# A minibinder at the surface of a DinB-like protein

The starting design was a minibinder of 70 residues, modelled with a β-sheet and a long loop against a DinB-like domain-containing protein from Chloroflexota.

Target sequence: MCLCNNLSNKERKVLEPELEEYVKGFDNLHKQIDSIMSFMSDEELNWSPIPNESNSPGIIITHLLGAESFRIHQLAGGIDVKRDRDSEFTVQNYKIEELNKKLNTVSTLTNKILQSLKLNDLNRIHPSVREYEKDESIRWHIIHTIEHFGLHLGHLTLTKQMYDNRHIFRKQNRKK

Starting binder sequence: SRIFEKAARYAERNGARLEFLARLEENTYAFLFKDRDGKLVVVFIREDDRGRVYIAGEMRYLSRREFLRD

Backbone model:
């Protein structure tokens, strides 16, 4: 499913080259999540290698989408997303279908917001929203979101590899 | 096996404890270690066709409490 096809031809704008690259970057990241989830069951979505200490794929994906929504939809786009970050790390019974719907919703809005920005909007400084951050440009928030997404895609991929091969772990772990 | 011997030496050298492992391929293993500082790391150990055993890669893996940012 093409997450970028919600814009009509009549409403399309010529994007600044920089913004085109951000749209492509997010599209690539969203497609990677979609692809990974297409090979998951609900059981895998809720599994982690160290119960109560590590994050399941469901938690990782929920957090990624929450963080993207906060920085892109709210900080760049001005939408009050009412993020509850702590809830992203609550053990839940995630369903692939529900997370797919969430991914599609987040991706569509991200693309809409990025395509609405002008170069001067990227230079706008947003007041710090976290004690460990400085006042940063919208550009910084976009780049940081892409970086953050890539980081946890790596964690997600490793988690799936461990799940796919978990039976060998149970035997070896008991011998330590 | 020589892969597990390499993993044991890595654990001793780094003060790390094995938390989980997975065989990704016949001759490639992923070892999830918790190091002396409590940080999680995945270490990939591989044996090549000539019988040499080496660390093919190493990647930080975050515990839930380490998801502090974003």
């Amino acid at each position: 499913m093409c997450l970028c096809n919600n814009l009509s031809n009549k409403e399309r704008k010529v994007l600044e080259p920089e913004l085109e690259e951000y749209v492509k970057g997010f599209d690539n990241l969203h497609k990677q999540i979609d692809s990974i989830m297409s090979f998951m069951s609900d059981e895998e979505l809720n599994w982690s290698p160290i119960p109560n200490e590590s994050n399941s794929p469901g938690i990782i994906i929920t957090h990624l989408l929450g963080a993207e929504s906060f920085r892109i939809h709210q900080l760049a786009g001005g939408i009050d997303v009412k993020r509850d970050r702590d809830s992203e790390f609550t053990v839940q019974n995630y369903k692939i279908e529900e997370l797919n719907k969430k991914l599609n919703t987040v991706s569509t809005l991200t693309n809409k917001i990025l395509q609405s920005l002008k170069l001067n909007d990227l230079n706008r400084i947003h007041p710090s929203v976290r004690e460990y951050e400085k006042d940063e440009s919208i550009r910084w928030h976009i780049i940081h979101t892409i970086e953050h997404f890539g980081l946890h895609l790596g964690h997600l991929t490793l988690t799936k590899q461990m799940y796919d091969n978990r039976h060998i772990f149970r035997k070896q772990n008991r011998k330590k | 096996s020589r892969i597990f011997e390499k993993a044991a030496r890595y654990a001793e050298r780094n003060g790390a404890r094995l938390e989980f492992l997975a065989r990704l391929e016949e001759n490639t293993y992923a070892f999830l270690f918790k190091d002396r500082d409590g940080k999680l790391v995945v270490v990939f150990i591989r044996e090549d066709d000539r019988g040499r055993v080496y660390i093919a890669g190493e990647m930080r893996y975050l515990s839930r409490r380490e998801f502090l940012r974003d």

The sheet covered a largely nonpolar patch around the target's Pro49, Ile50, Leu158 and Met162, while the loop reached into a polar region rich in histidine and arginine. All structures and binding effects here were computational judgements from a structure prediction model, not measurements. Each round mutated the best design so far and was compared with it.

## The sheet face and the long loop

Round 1 put arginine in place of Leu40, phenylalanine in place of Leu62 and tryptophan in place of Arg64. The leucines had touched the target's Ile50 and His155, respectively, and Arg64 had hydrogen-bonded to its Glu53, Ser54 and Asn55. Predicted affinity fell sharply, and no reliable binding position emerged. A charge beside Ile50 or the loss of arginine's polar contacts could have been responsible.

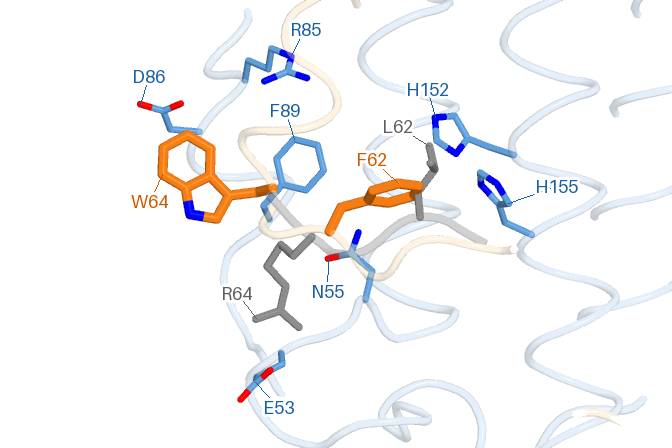
Tryptophan in place of Arg64 and phenylalanine in place of Leu62, with old side chains gray, new ones orange and target residues, including Asn55 and His155, blue. These views use one predicted model apiece and draw its polar contacts as dashes; the description keeps to bonds found in a majority of the models.

Round 2 introduced phenylalanine in place of Leu24, which lay against the target's Gln161, and leucine in place of Lys34, which formed a salt bridge with its Glu53. The variant was predicted to bind far worse and could not be placed confidently. Leucine cannot pair with a carboxylate, although the added bulk at 24 may also have mattered.

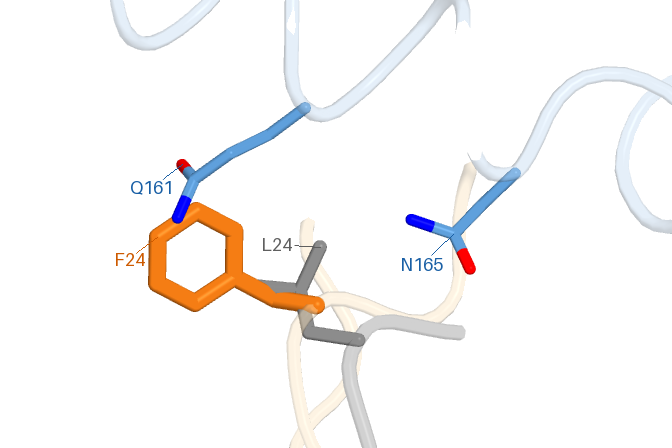
Phenylalanine in place of Leu24, overlaid on the earlier pose beside the target's Gln161 and Asn165.

Round 3 combined asparagine in place of Glu19, isoleucine in place of Lys34 and glutamate in place of Phe67. Glu19 had touched the target's Ile50, Lys34 had paired with Glu53, and Phe67 had nestled among Asn55, His63, Phe89 and His152. This was expected to be a much weaker binder, with no settled orientation. Removing both a salt bridge and a well-enclosed ring was a plausible cause.

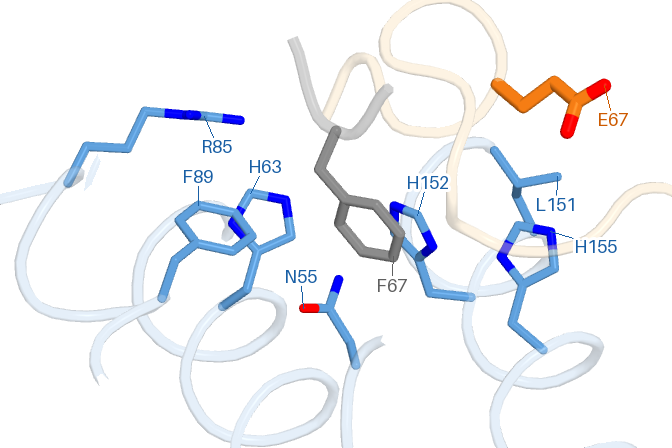
Glutamate in place of Phe67, overlaid on the earlier pose among the target's His63, Phe89 and His152.

Round 4 placed serine in place of Glu19, glutamine in place of Leu24 and glutamate in place of Lys34, altering the contacts with the target's Ile50, Gln161 and Glu53. Predicted affinity dropped steeply, and the docking was uncertain. Glutamate at 34 would have faced another acid, perhaps turning attraction into repulsion. The starting design remained the best so far.

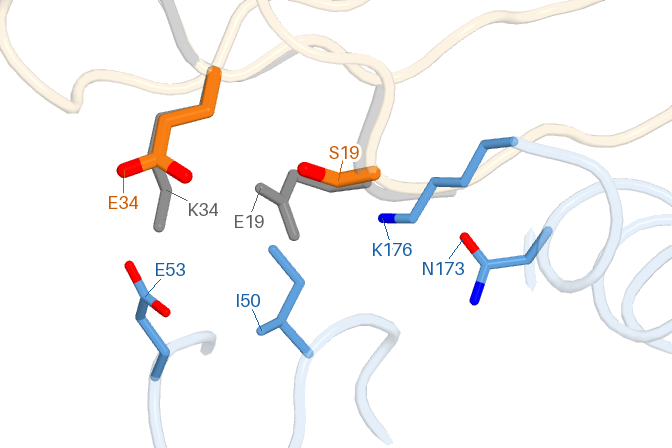
Serine in place of Glu19 and glutamate in place of Lys34, overlaid on the earlier pose near the target's Ile50 and Glu53.

## Around the target's His155 and Arg85

Round 5 brought lysine in place of Arg60 and histidine in place of Arg69. The arginines had made backbone hydrogen bonds to the target's His155 and Arg85, respectively, and Arg69 also leaned on Tyr132. The pair was predicted to improve binding and was carried forward. Both new residues kept those contacts, while the binder's Ala22 gained the target's Gln161 and its Tyr61 lost Leu158. Less positive charge near Arg85 may have helped, but the contacts gave no clear explanation.

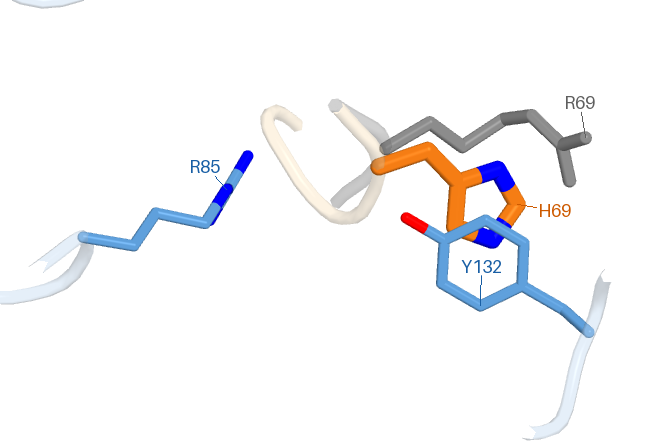
Histidine in place of Arg69, with the target's Arg85 and Tyr132.

Round 6 used leucine in place of Phe20 and tyrosine in place of Phe67. Phe20 had spanned the target's Trp47, Pro49, Met162, Arg166 and Phe169, and Phe67 had occupied the pocket by His63 and Phe89. Predicted affinity rose, making this the best design so far. Leu20 retained Trp47, Pro49 and Met162, and Tyr67 kept the same neighbours as before. A hydroxyl might suit that partly polar pocket, though no new hydrogen bond appeared and neither mutation could be credited alone.

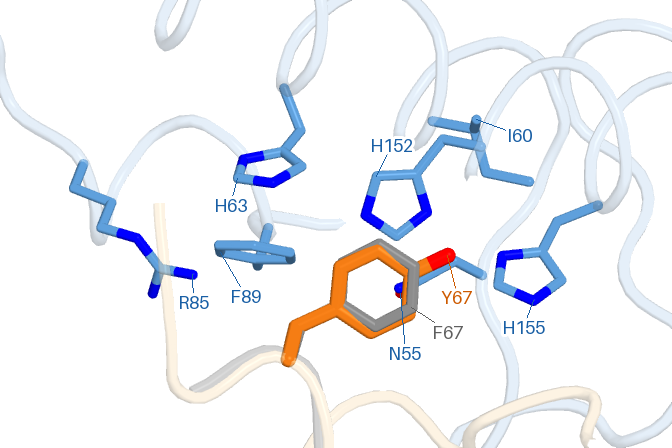
Tyrosine in place of Phe67, among the target's Asn55, His63, Phe89 and His152.

Round 7 tried serine in place of Tyr61 and arginine in place of Asp70. Tyr61 had contacted the target's Pro49, Leu158 and Met162 and hydrogen-bonded to Thr159. Asp70 had paired with its Arg71 within a hydrogen-bond network that included His144. The design was predicted to bind much worse and was dropped. Ser61 made only a backbone bond to His155, and Arg70 lay against Leu151 and His152 without the salt bridge. Losing both nonpolar burial and charge complementarity probably explained the fall.

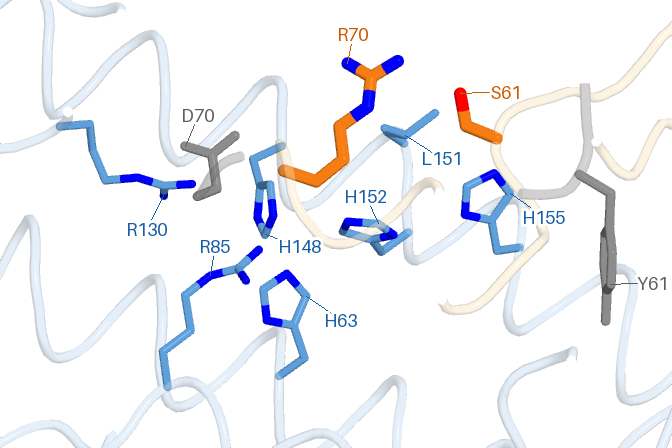
Arginine in place of Asp70 and serine in place of Tyr61, near the target's Arg85, His152 and His155.

Round 8 set methionine in place of Phe44, which rested on the target's Leu158, and methionine in place of Leu68, which only grazed its Arg85 and Tyr132. The mutations were predicted to impair binding and were not kept. Met44 found no steady partner, and Met68 stayed peripheral. The flexible chain at 44 may have supported the interface less well than the ring.

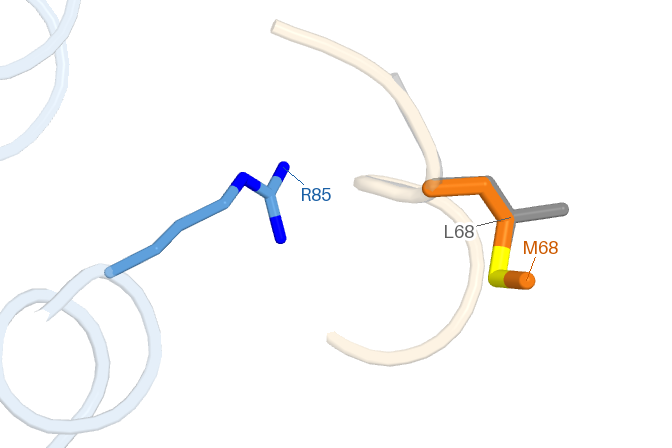
Methionine in place of Leu68, beside the target's Arg85.

Round 9 paired serine in place of Tyr61 with asparagine in place of Leu62, changing the ring by the target's Pro49 and Met162 and the leucine on its His155. Predicted affinity fell heavily, with no dependable pose, and the round 6 design stayed. Small polar side chains presumably left too much of this surface uncovered.

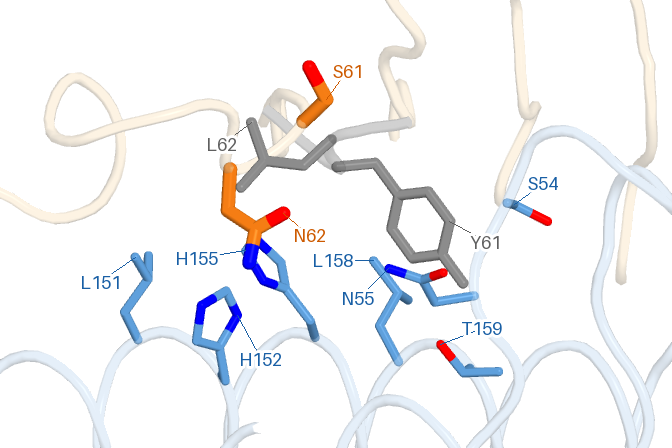
Serine in place of Tyr61 and asparagine in place of Leu62, overlaid on the earlier pose near the target's His155, Leu158 and Thr159.

## The first strand and its neighbours

Round 10 introduced aspartate in place of Arg17, methionine in place of Ala22 and proline in place of Arg23. Arg17 had no steady partner, Ala22 touched the target's Met162 and Asn165, and Arg23 merely brushed Asn165. The result was expected to be a stronger binder and became the best design so far. Asp17 formed a salt bridge with the target's Lys171, Met22 reached Gln161 as well, and Pro23 met Ile168. The binder's Glu19 also gained a backbone-to-backbone hydrogen bond with Lys171. Closer pairing along this strand apparently outweighed the contacts that the binder's Leu32 lost with Ile50, and its Val42 and Phe44 with Leu158.

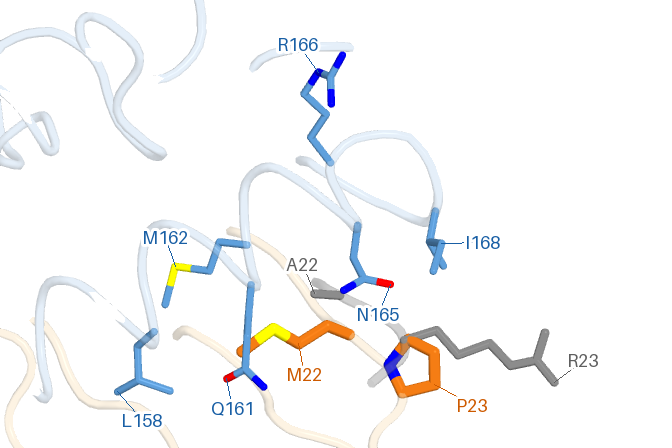
Methionine in place of Ala22 and proline in place of Arg23, near the target's Gln161, Met162, Asn165 and Ile168.

Round 11 put histidine in place of Tyr61 and phenylalanine in place of Tyr67, the rings beside the target's Thr159 and His63, respectively. The variant was predicted to bind far worse and was discarded. Phe67 kept the pocket contacts and added the target's Ile60 and His155, but His61 only skimmed His155. The lost nonpolar contacts and Thr159 hydrogen bond made position 61 the likelier cause.

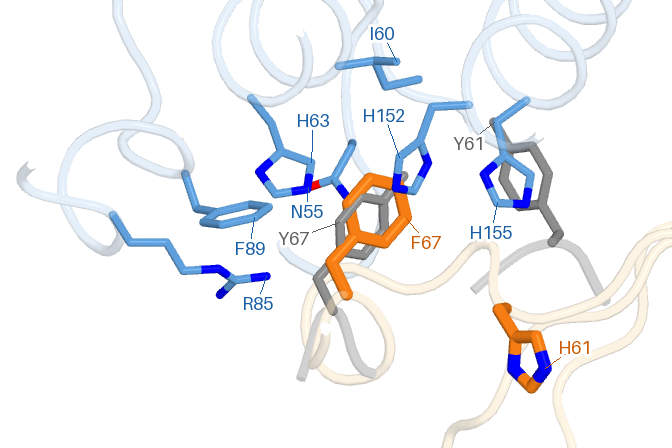
Phenylalanine in place of Tyr67 and histidine in place of Tyr61, with the target's His63, Phe89 and His155.

Round 12 placed glutamine in place of Leu18, which lay on the target's Phe169, and arginine in place of Lys60, whose backbone bonded to its His155. Predicted affinity fell steeply, and the binder had no trustworthy position. Arginine had made the same bond in the starting design, so suspicion fell more on the polar glutamine beside an aromatic ring.

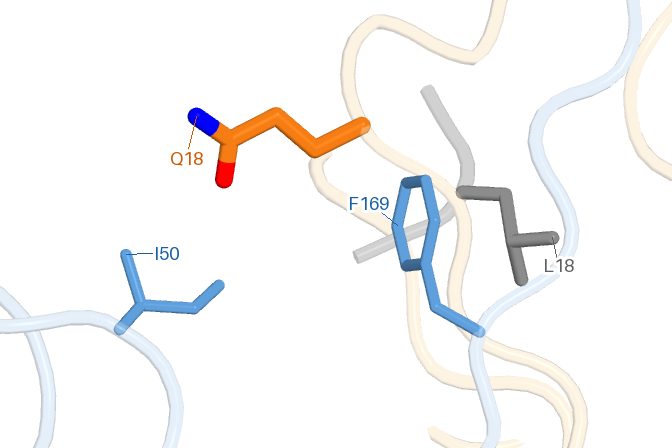
Glutamine in place of Leu18, near the target's Ile50 and Phe169.

Round 13 tried tyrosine in place of both Leu20 and Leu21. Leu20 had touched the target's Trp47, Met162 and Arg170, while Leu21 lay against Phe169 and bonded to its backbone. This was expected to be a far weaker binder. Tyr20 gained hydrogen bonds to the backbone of Met162 and Arg166, but Tyr21 touched only Arg170. The backbone bonds to Phe169 and Lys171 disappeared along with the binder's Asp17 salt bridge, suggesting that the larger rings had displaced the strand.

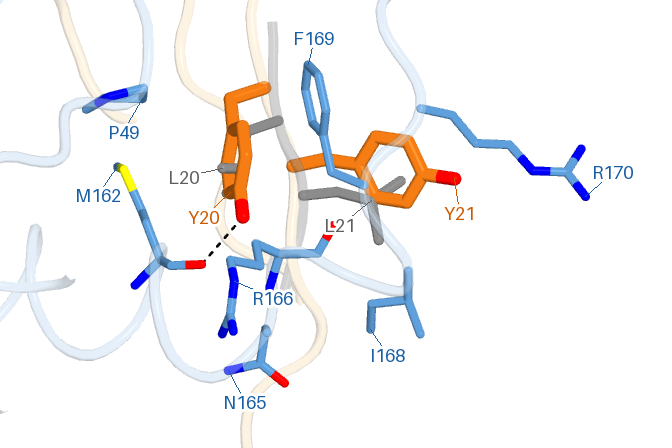
Tyrosine in place of Leu20 and Leu21, near the target's Met162, Arg166, Phe169 and Arg170.

Round 14 brought lysine in place of both Glu19 and Leu21, which had paired with the backbone of the target's Lys171 and Phe169. The mutations were predicted to impair binding severely. Lys19 still touched Ile50 and Lys21 still touched Phe169, but both backbone bonds and the binder's Asp17 salt bridge were lost. Added positive charge probably disfavored this lysine- and arginine-bearing stretch of the target. The round 10 design was retained.

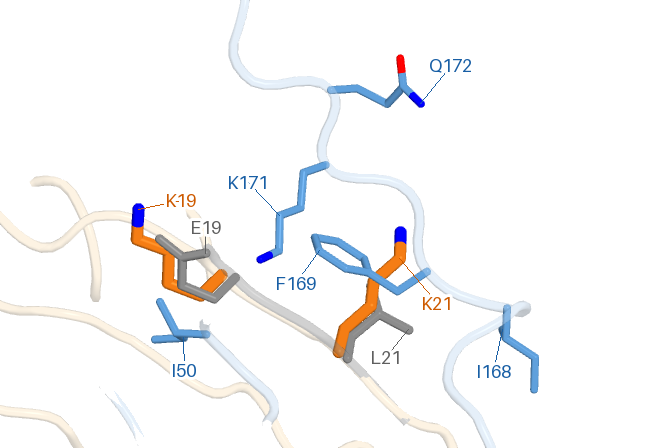
Lysine in place of Glu19 and Leu21, beside the target's Ile50, Phe169 and Lys171.

## The target's loop from Pro49 to Asn55 and the adjoining pocket

Round 15 combined methionine in place of Leu32, which touched the target's Pro49 and Met162, with glutamine in place of Arg64, which bonded to its Glu53, Ser54 and Asn55. Predicted affinity dropped greatly, leaving the complex poorly defined. The shorter, neutral glutamine may have been unable to sustain arginine's network, though Met32 could have contributed.

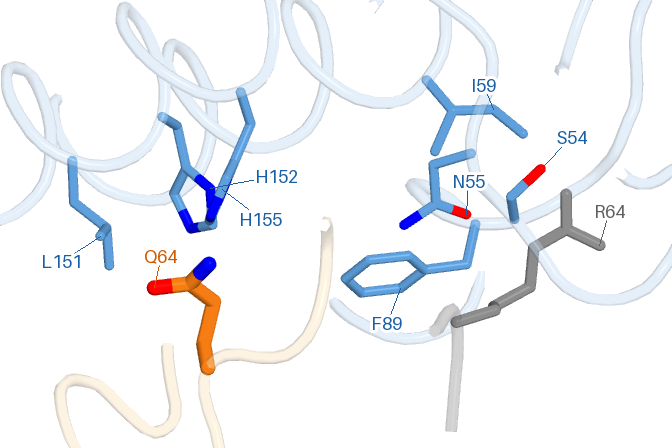
Glutamine in place of Arg64, overlaid on the earlier pose near the target's Ser54, Asn55 and Phe89.

Round 16 used leucine in place of Lys34, the partner of the target's Glu53, and phenylalanine in place of Tyr67 in the pocket by His63. The design was predicted to bind much worse and found no convincing pose. Phenylalanine had occupied this pocket in other designs, which pointed tentatively to the missing salt bridge.

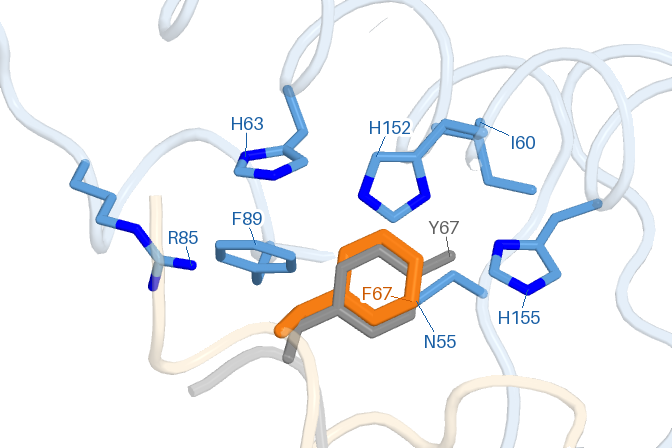
Phenylalanine in place of Tyr67, among the target's Asn55, His63 and His152.

Round 17 introduced leucine in place of Glu19, isoleucine in place of Leu32 and phenylalanine in place of Tyr67. These positions had faced the target's Ile50 and Lys171, its Pro49 and Met162, and its His63 pocket, respectively. A much weaker binder was expected, and its placement was unresolved. Losing an acid near Lys171 or adding a β-branch at 32 might have disturbed the fit.

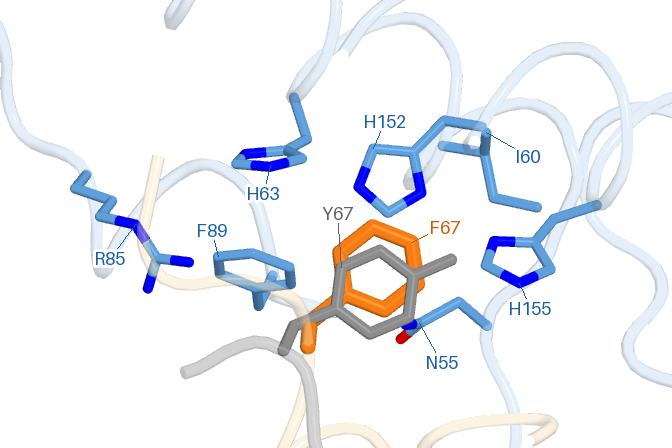
Phenylalanine in place of Tyr67, with the target's Ile60, His63, Phe89 and His155.

Round 18 set alanine in place of Leu40 and phenylalanine in place of Leu62, the leucines against the target's Ile50 and His155. Predicted affinity fell sharply, and the variant was rejected. Ala40 scarcely reached Ile50, whereas Phe62 added Asn55 and His152. The binder's Asp17 and Glu19 both lost the target's Lys171, so the changed side-chain sizes may have shifted the whole sheet.

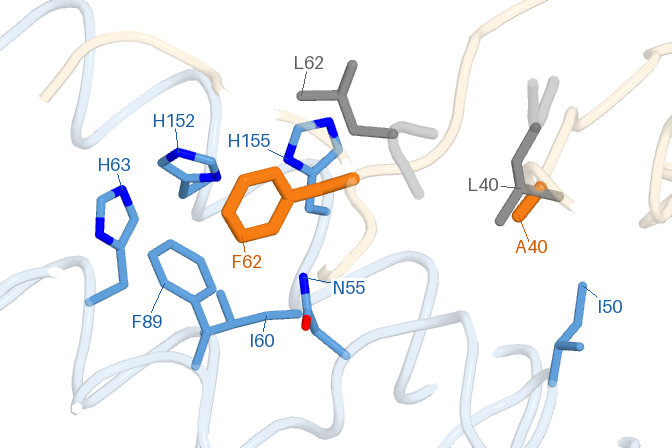
Phenylalanine in place of Leu62 and alanine in place of Leu40, near the target's Ile50, Asn55, His152 and His155.

## What the target asks of a binder

The best design overall came from round 10 and carried the mutations of rounds 5, 6 and 10. It had a confidently modelled interface and was predicted to bind far better than the starting design.

Final binder sequence: SRIFEKAARYAERNGADLELLMPLEENTYAFLFKDRDGKLVVVFIREDDRGRVYIAGEMKYLSRREYLHD

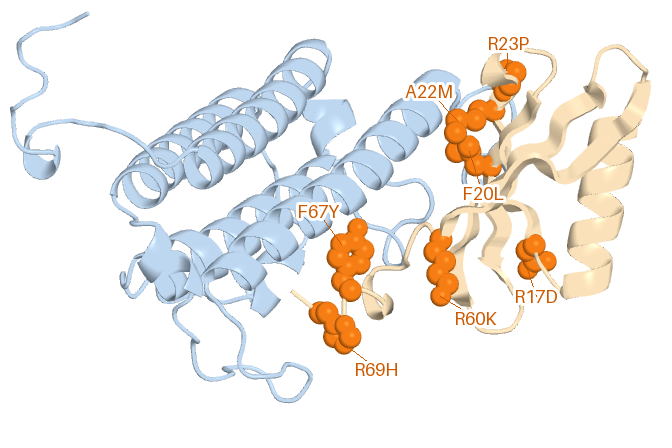
The final complex, with the target pale blue, the binder pale orange and side chains differing from the start as orange spheres.

Because mutations always came in groups, preferences at single positions remained inferences. The predictions favored a first strand paired with the backbone of the target's Phe169 and Lys171, with acids at binder positions 17 and 19, leucines at 18, 20 and 21, methionine at 22 and proline at 23. On the nonpolar patch they favored Leu32, Leu40 and Tyr61, whose ring covered the target's Pro49, Leu158 and Met162 while bonding to Thr159.

In the polar regions, the predictions favored the binder's Lys34 opposite Glu53, Arg64 beside Asn55 and Asp70 opposite Arg71. They also favored leucine at 62 against the target's His155 and an aromatic ring at 67, with Tyr67, Lys60 and His69 all arriving in improved designs. They disfavored variants that removed or reversed the paired charges, shrank Tyr61 or Leu40, or put lysines or paired tyrosines along the first strand. New local contacts did not rescue predicted affinity when that strand lost its hold on the target.